# Mutating a minibinder against ribosomal protein eL22

The target is large ribosomal subunit protein eL22 from Pleistophoridae.

Target sequence: MEVIDENKVIEETTTTTPTVEGVIQLDCSLCTAESLFDTKDLTNYLQSNIKVKGKKGQLGKNIKVDCTADNVTVEYKRFMTKRYVKYLGKKFLRSKKLNSWVRLVSTSKTGYRFSYYNVDKGNEE

Starting binder sequence: GREELRRLFRAIRRALREYAAYVRSEDASEREIRRRENYINYLVRRYQRAKRELEEEEAAEEEEHQ

In silico complex, binder last:
């Protein structure tokens, strides 16, 4: 069966929030404040590297990746898990050569934050 | 003490910022990347040592005031 039923029309009375099964948040505030990477870089990475049915870049109507200045949001109907987002985030850190000092920490059932790994951030800025 | 931790933490942040910018640059070389990584790791080890020493100091003070 090569035909994919991804043309299902989702009728919404509003356009601000599409119908989704889940949302994963990535808090990048540490990294943007320290100029380690830009949320647009992470957004582009995710858009290019998420695989759907074994193919990269095939997000279609099932997955939407957007960013603000300090956050990256993955909205999905299917083909996504929180664990898969963590995997891609770790791979992204490796591509930026930051994986020795920065890691993803789970903040909620639906969220992660990039945090220092081998150094206590502390309360002081 | 705490002032030393703050100075080391700021040094680490500066080194990471400069490292990230260097790695993105078109002039980046593997040898220089490694040198910068070694420097950051050196600062992290100093930070971890200073933090452990401060925590031991504070624990001893609390036992004395118990």
């Amino acid at each position: 069966m090569e035909v994919i039923d991804e043309n299902k029309v989702i009728e919404e009375t509003t356009t601000t929030t599409p119908t989704v099964e889940g949302v994963i948040q990535l808090d990048c505030s540490l990294c943007t404040a320290e100029s380690l990477f830009d949320t647009k870089d992470l957004t582009n990475y995710l858009q290019s590297n998420i695989k759907v049915k074994g193919k990269k870049g095939q997000l279609g109507k099932n997955i939407k990746v957007d960013c603000t200045a300090d956050n990256v949001t993955v909205e999905y109907k299917r083909f996504m898990t929180k664990r898969y987002v963590k995997y891609l985030g770790k791979k992204f850190l490796r591509s930026k050569k930051l994986n020795s000092w920065v890691r993803l920490v789970s903040t909620s059932k639906t969220g992660y934050r990039f945090s220092y790994y081998n150094v206590d951030k502390g309360n002081e800025e | 003490g705490r002032e030393e931790l703050r100075r080391l933490f700021r040094a680490i942040r500066r080194a990471l910022r400069e490292y990230a910018a260097y790695v993105r640059s078109e002039d980046a070389s593997e040898r220089e990347i490694r040198r910068r990584e070694n420097y950051i790791n050196y600062l992290v080890r100093r930070y971890q040592r200073a933090k452990r020493e401060l925590e031991e100091e504070e624990a001893a003070e609390e036992e004395e005031h118990q």

All structures and binding effects described here are computed, not measured.

1. Mutant R10E/R17K/A20K. Predicted outcome: a large loss of affinity. In the starting design, which remains our reference, helix 1 rests R17 on target S35 and A20 on target L36, while R10 has no stable partner. The mutant cannot be placed reliably. Lysine may be too long for alanine's niche, but the three mutations cannot be judged separately.

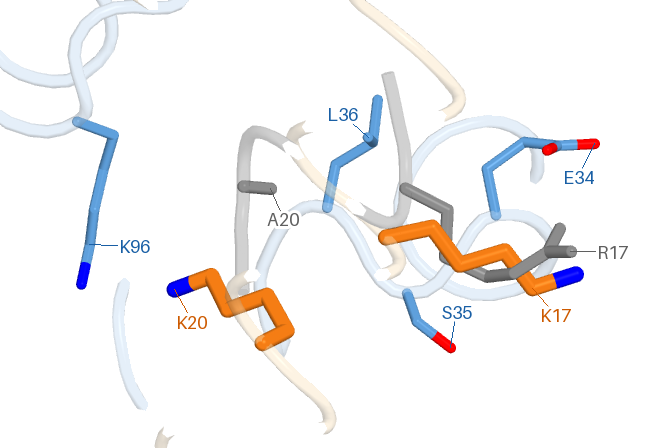
R17K/A20K near target E34, S35, L36 and K96, with old side chains gray, new ones orange and target residues blue. Only one of the repeated predictions is pictured each time, with dashes for its possible hydrogen bonds; the text counts only contacts that most of the models share.

2. R13Q/Y19K is predicted to be a much weaker binder than the reference. On helix 1, R13 forms a salt bridge with target E34, and Y19 lies against target K97, L98 and W101, hydrogen-bonding to the K97 backbone. The mutant's binding position is uncertain. A flexible lysine probably replaces that ring poorly, especially beside another lysine.

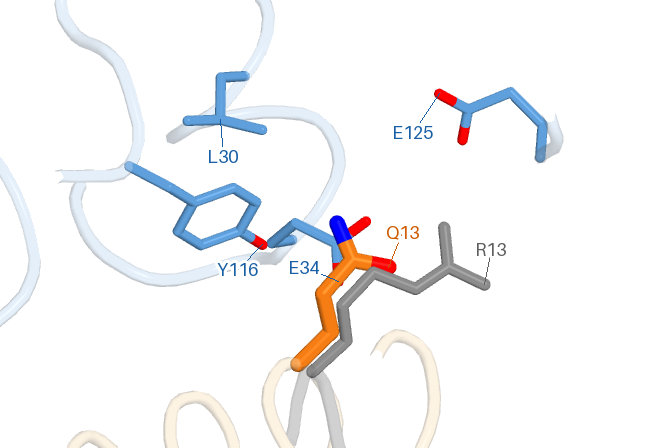
R13Q, overlaid on the reference pose, with target L30, E34, Y116 and E125.

3. With F9Y/V13 in place of the starting pair, written F9Y/R13V, engagement with the target likely intensifies. Binder Y9 keeps the ring's contacts with target Y116 and V119 and also reaches D120 and K121 in the target's C-terminal loop. Binder V13 gives up the salt bridge but still touches target E34 and Y116. The wider loop contact may outweigh the lost charge pair, though neither mutation is tested alone. This mutant becomes the reference.

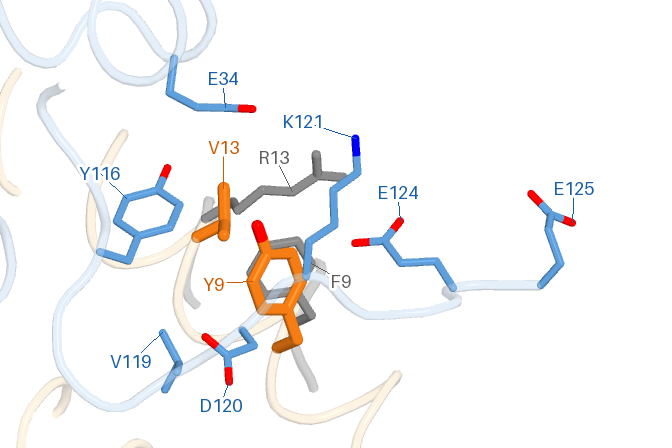
F9Y/R13V with target E34, Y116, V119, D120, K121, E124 and E125.

4. Next is E37Q/N41D/Y47N; modelled binding rises. On helix 2, Q37 and D41 preserve their predecessors' contacts with target W101, including the hydrogen bond from position 41. The smaller N47 still meets target V119 and bonds to the D120 backbone, and now also sits against D120. Binder R2 and L5 gain loop contacts, although Y9 loses target D120. Perhaps removing a bulky ring lets the loop settle closer. All three mutations join the reference.

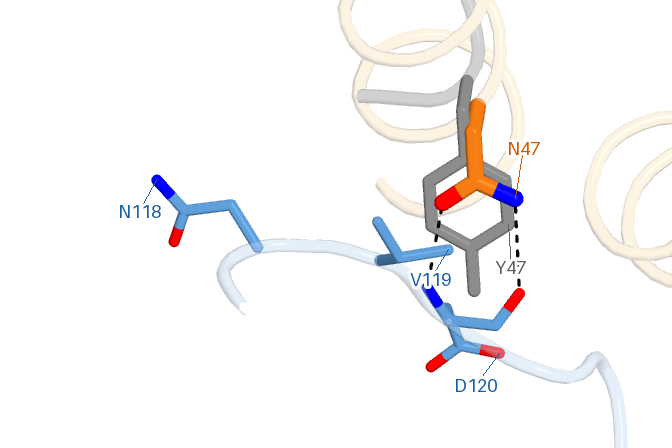
Y47N with target N118, V119 and D120.

5. For Y9D/R24N, the prediction is a large loss of affinity. Binder Y9 spans target Y116, V119 and K121, whereas the short, charged aspartate reaches only V119. Further along helix 1, N24 loses arginine's hydrogen bond to the target S35 backbone. Both ends of the helix thus appear to loosen.

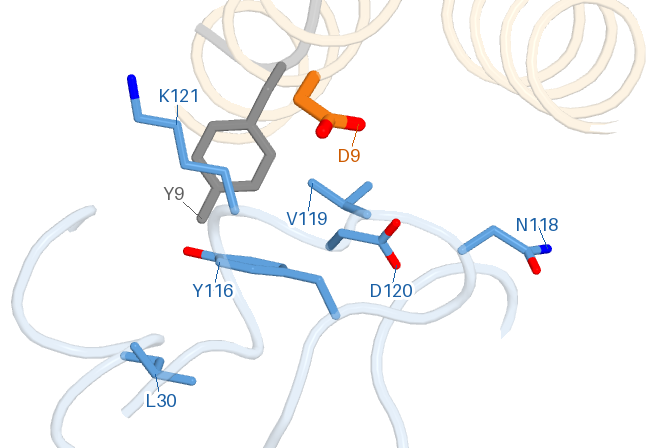
Y9D with target L30, Y116, N118, V119, D120 and K121.

6. R6Y/Y9A/R17V is expected to bind far more weakly than the reference. Binder Y6 trades a hydrogen bond to the target G122 backbone for contact with K121, and A9 only grazes the loop. Binder V17 still touches target E34 but cannot pair with its charge. Helix 1 loses polar anchors and ring packing together, so each may contribute.

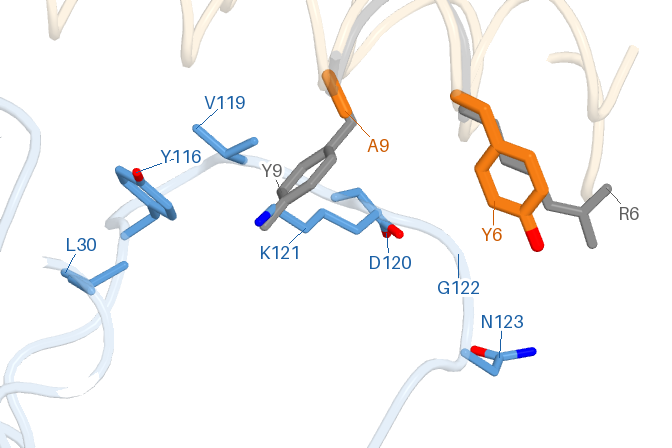
R6Y/Y9A with target L30, Y116, V119, D120, K121, G122 and N123.

7. The I40V/V44E mutant's engagement likely fades sharply. In the reference, helix 2 sets I40 against target W101 and V44 against target V119. No dependable arrangement emerges for the mutant. Plausibly, valine falls short of the tryptophan, while glutamate pays to shed water beside a nonpolar side chain.

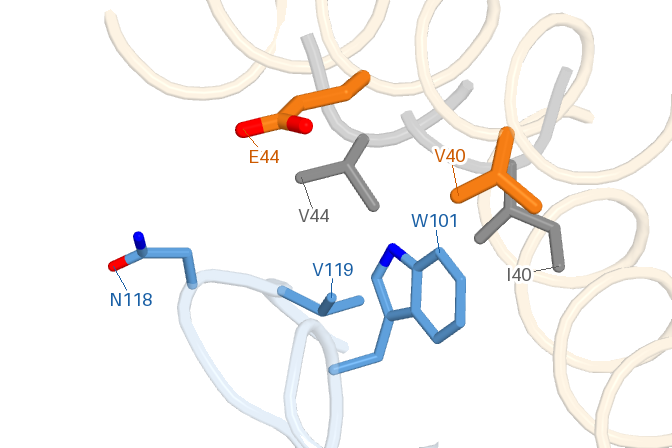
I40V/V44E, overlaid on the reference pose, with target W101, N118 and V119.

8. With Y9F/Q48H, computed binding holds about steady. Binder F9 retains target Y116, V119 and K121, suggesting that the ring matters more than its hydroxyl. On helix 2, H48 keeps glutamine's hydrogen bond to the target N118 backbone and also bonds to its side chain, but binder V44 and N47 slip off target V119. These effects may cancel, and the reference is unchanged.

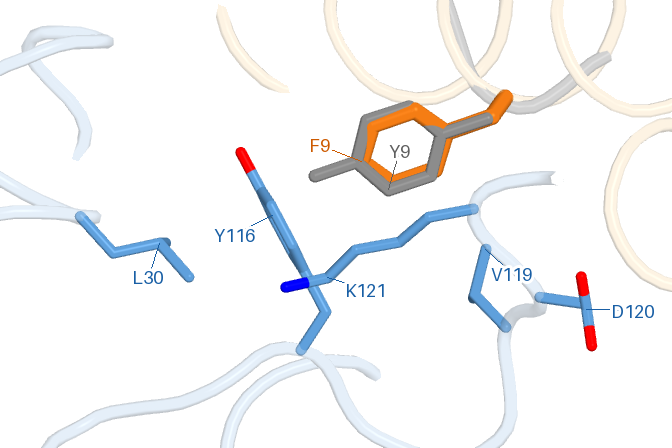
Y9F with target L30, Y116, V119, D120 and K121.

9. Mutant Y9F/N47E. Predicted outcome: a large loss of affinity. Binder E47 loses asparagine's packing and backbone hydrogen bond at target D120, and F9 now holds only target V119. Since phenylalanine is tolerated in mutant 8, suspicion falls on glutamate, whose charge may repel the acidic D120.

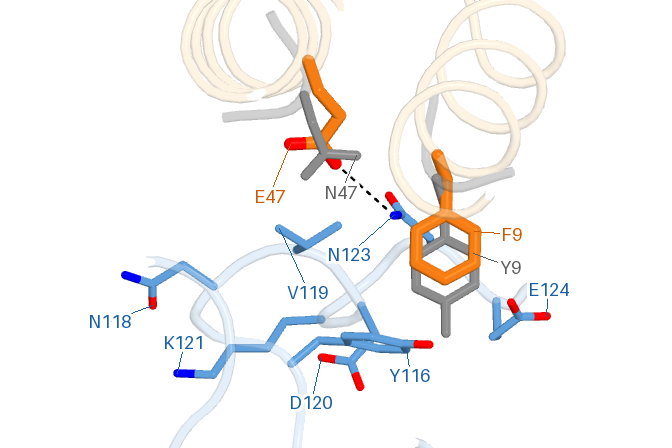
Y9F/N47E with target Y116, N118, V119, D120, K121, N123 and E124.

10. L5F/Y9R/E30F is modelled as a far weaker binder. Binder F5 keeps target D120 but loses G122, and R9 keeps target V119 but loses Y116 and K121. On helix 2, F30 gives up a glancing contact with target K97. That contact is marginal already, so the disturbed packing of helix 1 seems the likelier cause.

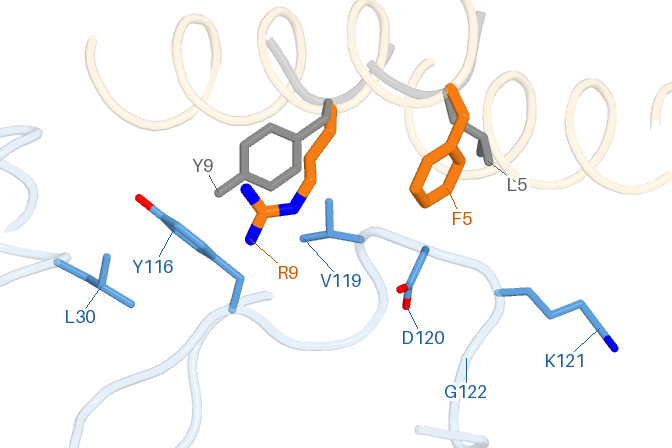
L5F/Y9R with target L30, Y116, V119, D120, K121 and G122.

11. In Y9F/N47W/Q48N, engagement with the target likely fades. Binder W47 lies against target N118 and V119 without the hydrogen bond to D120, and the shortened N48 no longer bonds to target N118. Binder F9 also loses target K121. Added bulk apparently does not make up for hydrogen bonds to the loop's backbone.

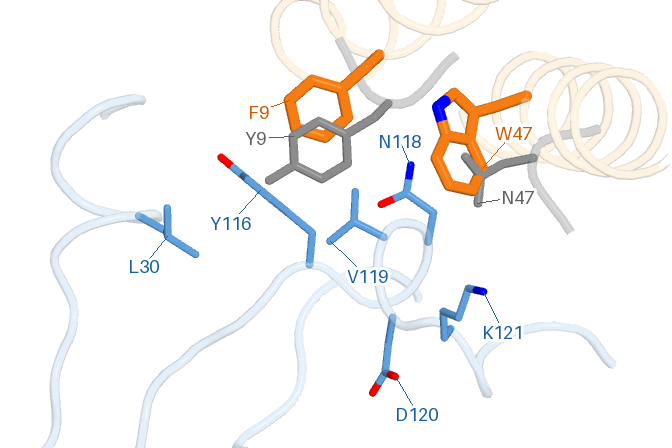
Y9F/N47W with target L30, Y116, N118, V119, D120 and K121.

12. Next is Y9Q/R17K; modelled binding drops steeply. Binder Q9 gives up the ring's partners and merely brushes target D120. Binder K17 stays against target E34 but forms no salt bridge. Keeping a charge does not guarantee keeping its interaction, perhaps because lysine lacks arginine's reach and broad tip.

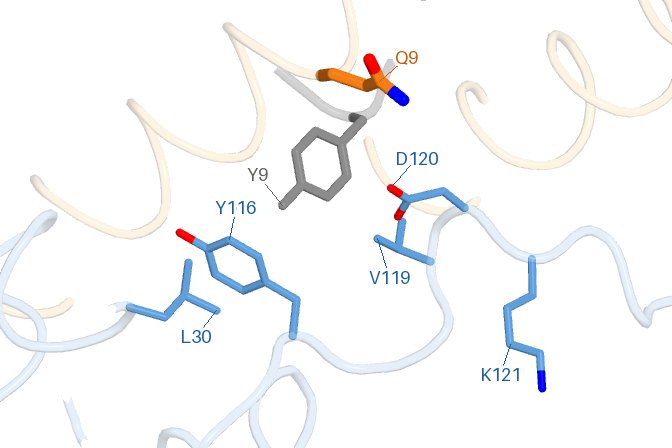
Y9Q with target L30, Y116, V119, D120 and K121.

13. For L16W/I40M/Q48E, a large loss of affinity is predicted. Binder L16 and I40 converge on target W101 from the two helices, L16 also meets target Y116, and Q48 bonds to target N118. The mutant yields no trustworthy complex to inspect. Tryptophan may overcrowd this nonpolar patch, and glutamate lacks glutamine's hydrogen-bond donor.

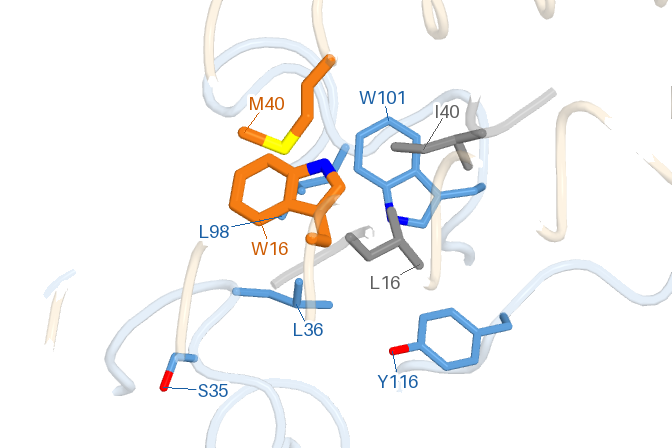
L16W/I40M with target S35, L36, L98, W101 and Y116.

14. Y9I/E30D is a much weaker binder than the reference, as computed. Binder I9 keeps target K121 but loses Y116 and V119, while D30 drops the faint contact with target K97. Binder R2 and L5 lose loop contacts too. Hydrophobicity alone seems insufficient at position 9, where a branched chain lacks a ring's flat face.

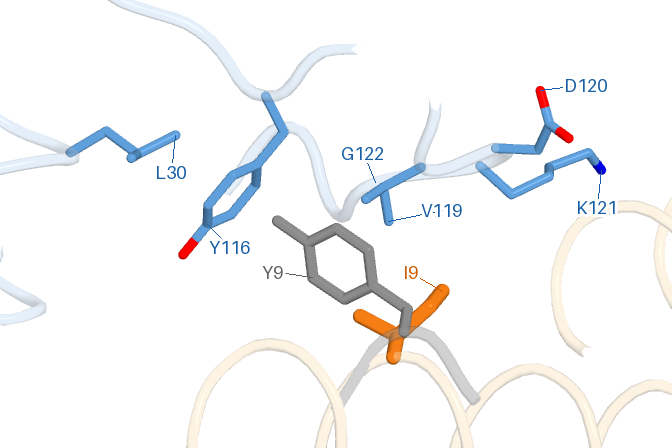
Y9I with target L30, Y116, V119, D120, K121 and G122.

15. The R17H/K51E mutant's hold on the target likely weakens. Binder H17 exchanges the salt bridge with target E34 for a hydrogen bond to its backbone. On helix 2, K51 pairs with target D120, whereas E51 puts a like charge beside it. Both mutations remove a charge pair, and either could explain the decline.

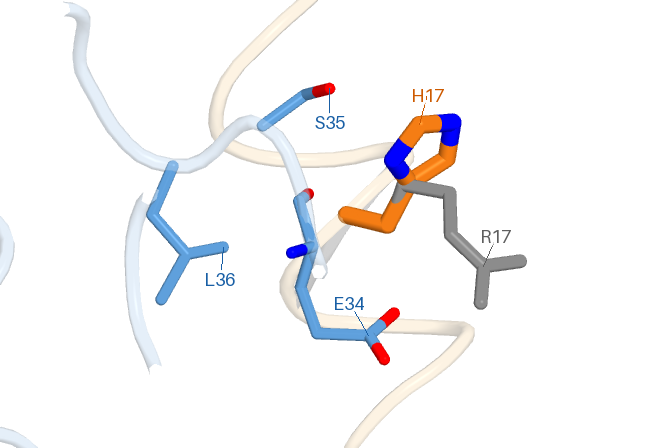
R17H with target E34, S35 and L36.

16. With Y9W/V44L, predicted binding drops sharply. Binder W9 keeps all of tyrosine's partners, and L44 adds target W101 to V119. Elsewhere, binder V13 loses target Y116 and binder R2 loses target E124. The contacts hardly explain so large a fall, though the bigger side chains may wedge the surfaces apart.

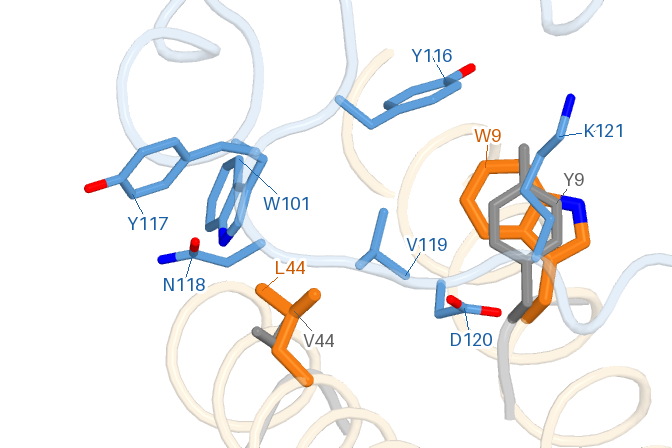
Y9W/V44L with target W101, Y116, Y117, N118, V119, D120 and K121.

17. Mutant R6L/I40R. Predicted outcome: a large loss of affinity. Binder R40 stays on target W101 and adds hydrogen bonds to the backbone of target S100 and Y117. However, binder L6 loses the bond to target G122, and R2 and L5 shed loop contacts. The new bonds may not repay a looser loop and a charge in a nonpolar patch.

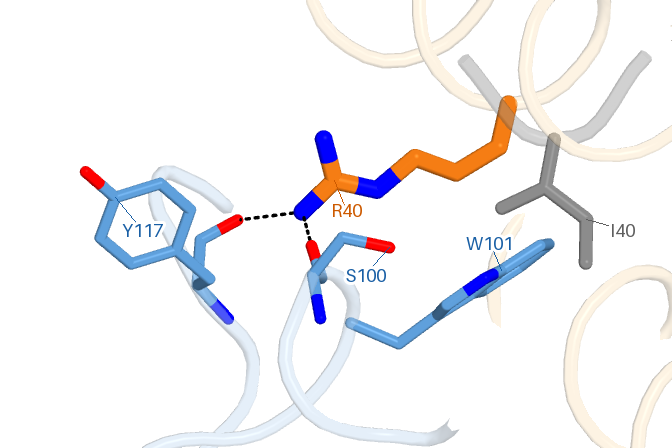
I40R with target S100, W101 and Y117.

18. V13R/R24Y is expected to be a weaker binder than the reference. Binder R13 regains its salt bridge with target E34, while Y24 loses the bond to the target S35 backbone and only skims target D41 and K96. Together with mutant 3, this suggests that the bridge from position 13 is dispensable, though R24Y could account for the decline itself.

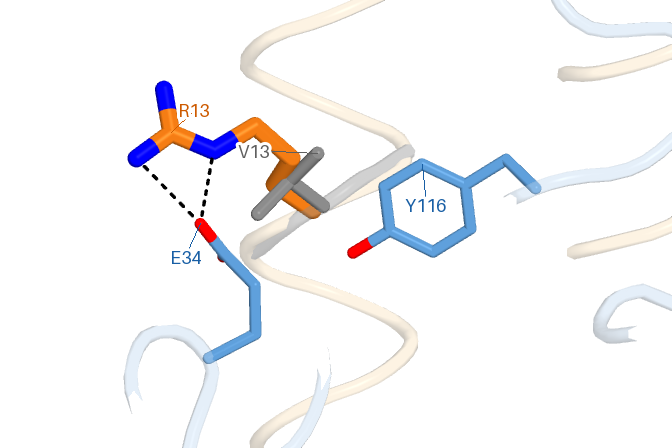
V13R with target E34 and Y116.

The best design overall is mutant 4, carrying F9Y/R13V/E37Q/N41D/Y47N. It is predicted to bind far better than the starting design, and its interface is modelled with confidence.

Final binder sequence: GREELRRLYRAIVRALREYAAYVRSEDASEREIRRRQNYIDYLVRRNQRAKRELEEEEAAEEEEHQ

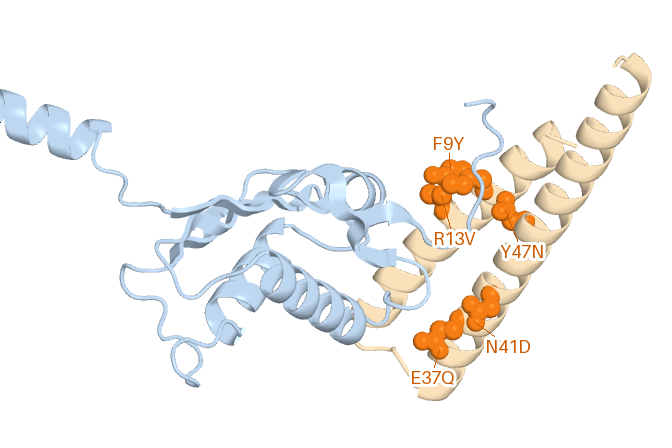
The final complex, with the target pale blue, the binder pale orange and side chains that differ from the start as orange spheres.

The predictions favor a binder that covers target W101, Y116 and V119 with closely fitting side chains: tyrosine or phenylalanine at binder position 9, a ring at 19, and moderately sized aliphatic residues at 13, 16, 40 and 44. Around this core, they favor securing the target's C-terminal loop through backbone hydrogen bonds from binder R2, R6, N47 and Q48, with histidine apparently tolerated at 48. Positive side chains complete the rim, with binder R17 paired to target E34, binder K51 to target D120, and binder R24 bonded to the target S35 backbone.

They disfavor nonaromatic residues at binder position 9, extra bulk at 9, 16, 20 or 44, charges at 40 or 44, and acids at 47 or 51 beside target D120. Because every mutant combines mutations, these preferences for individual positions remain inferences.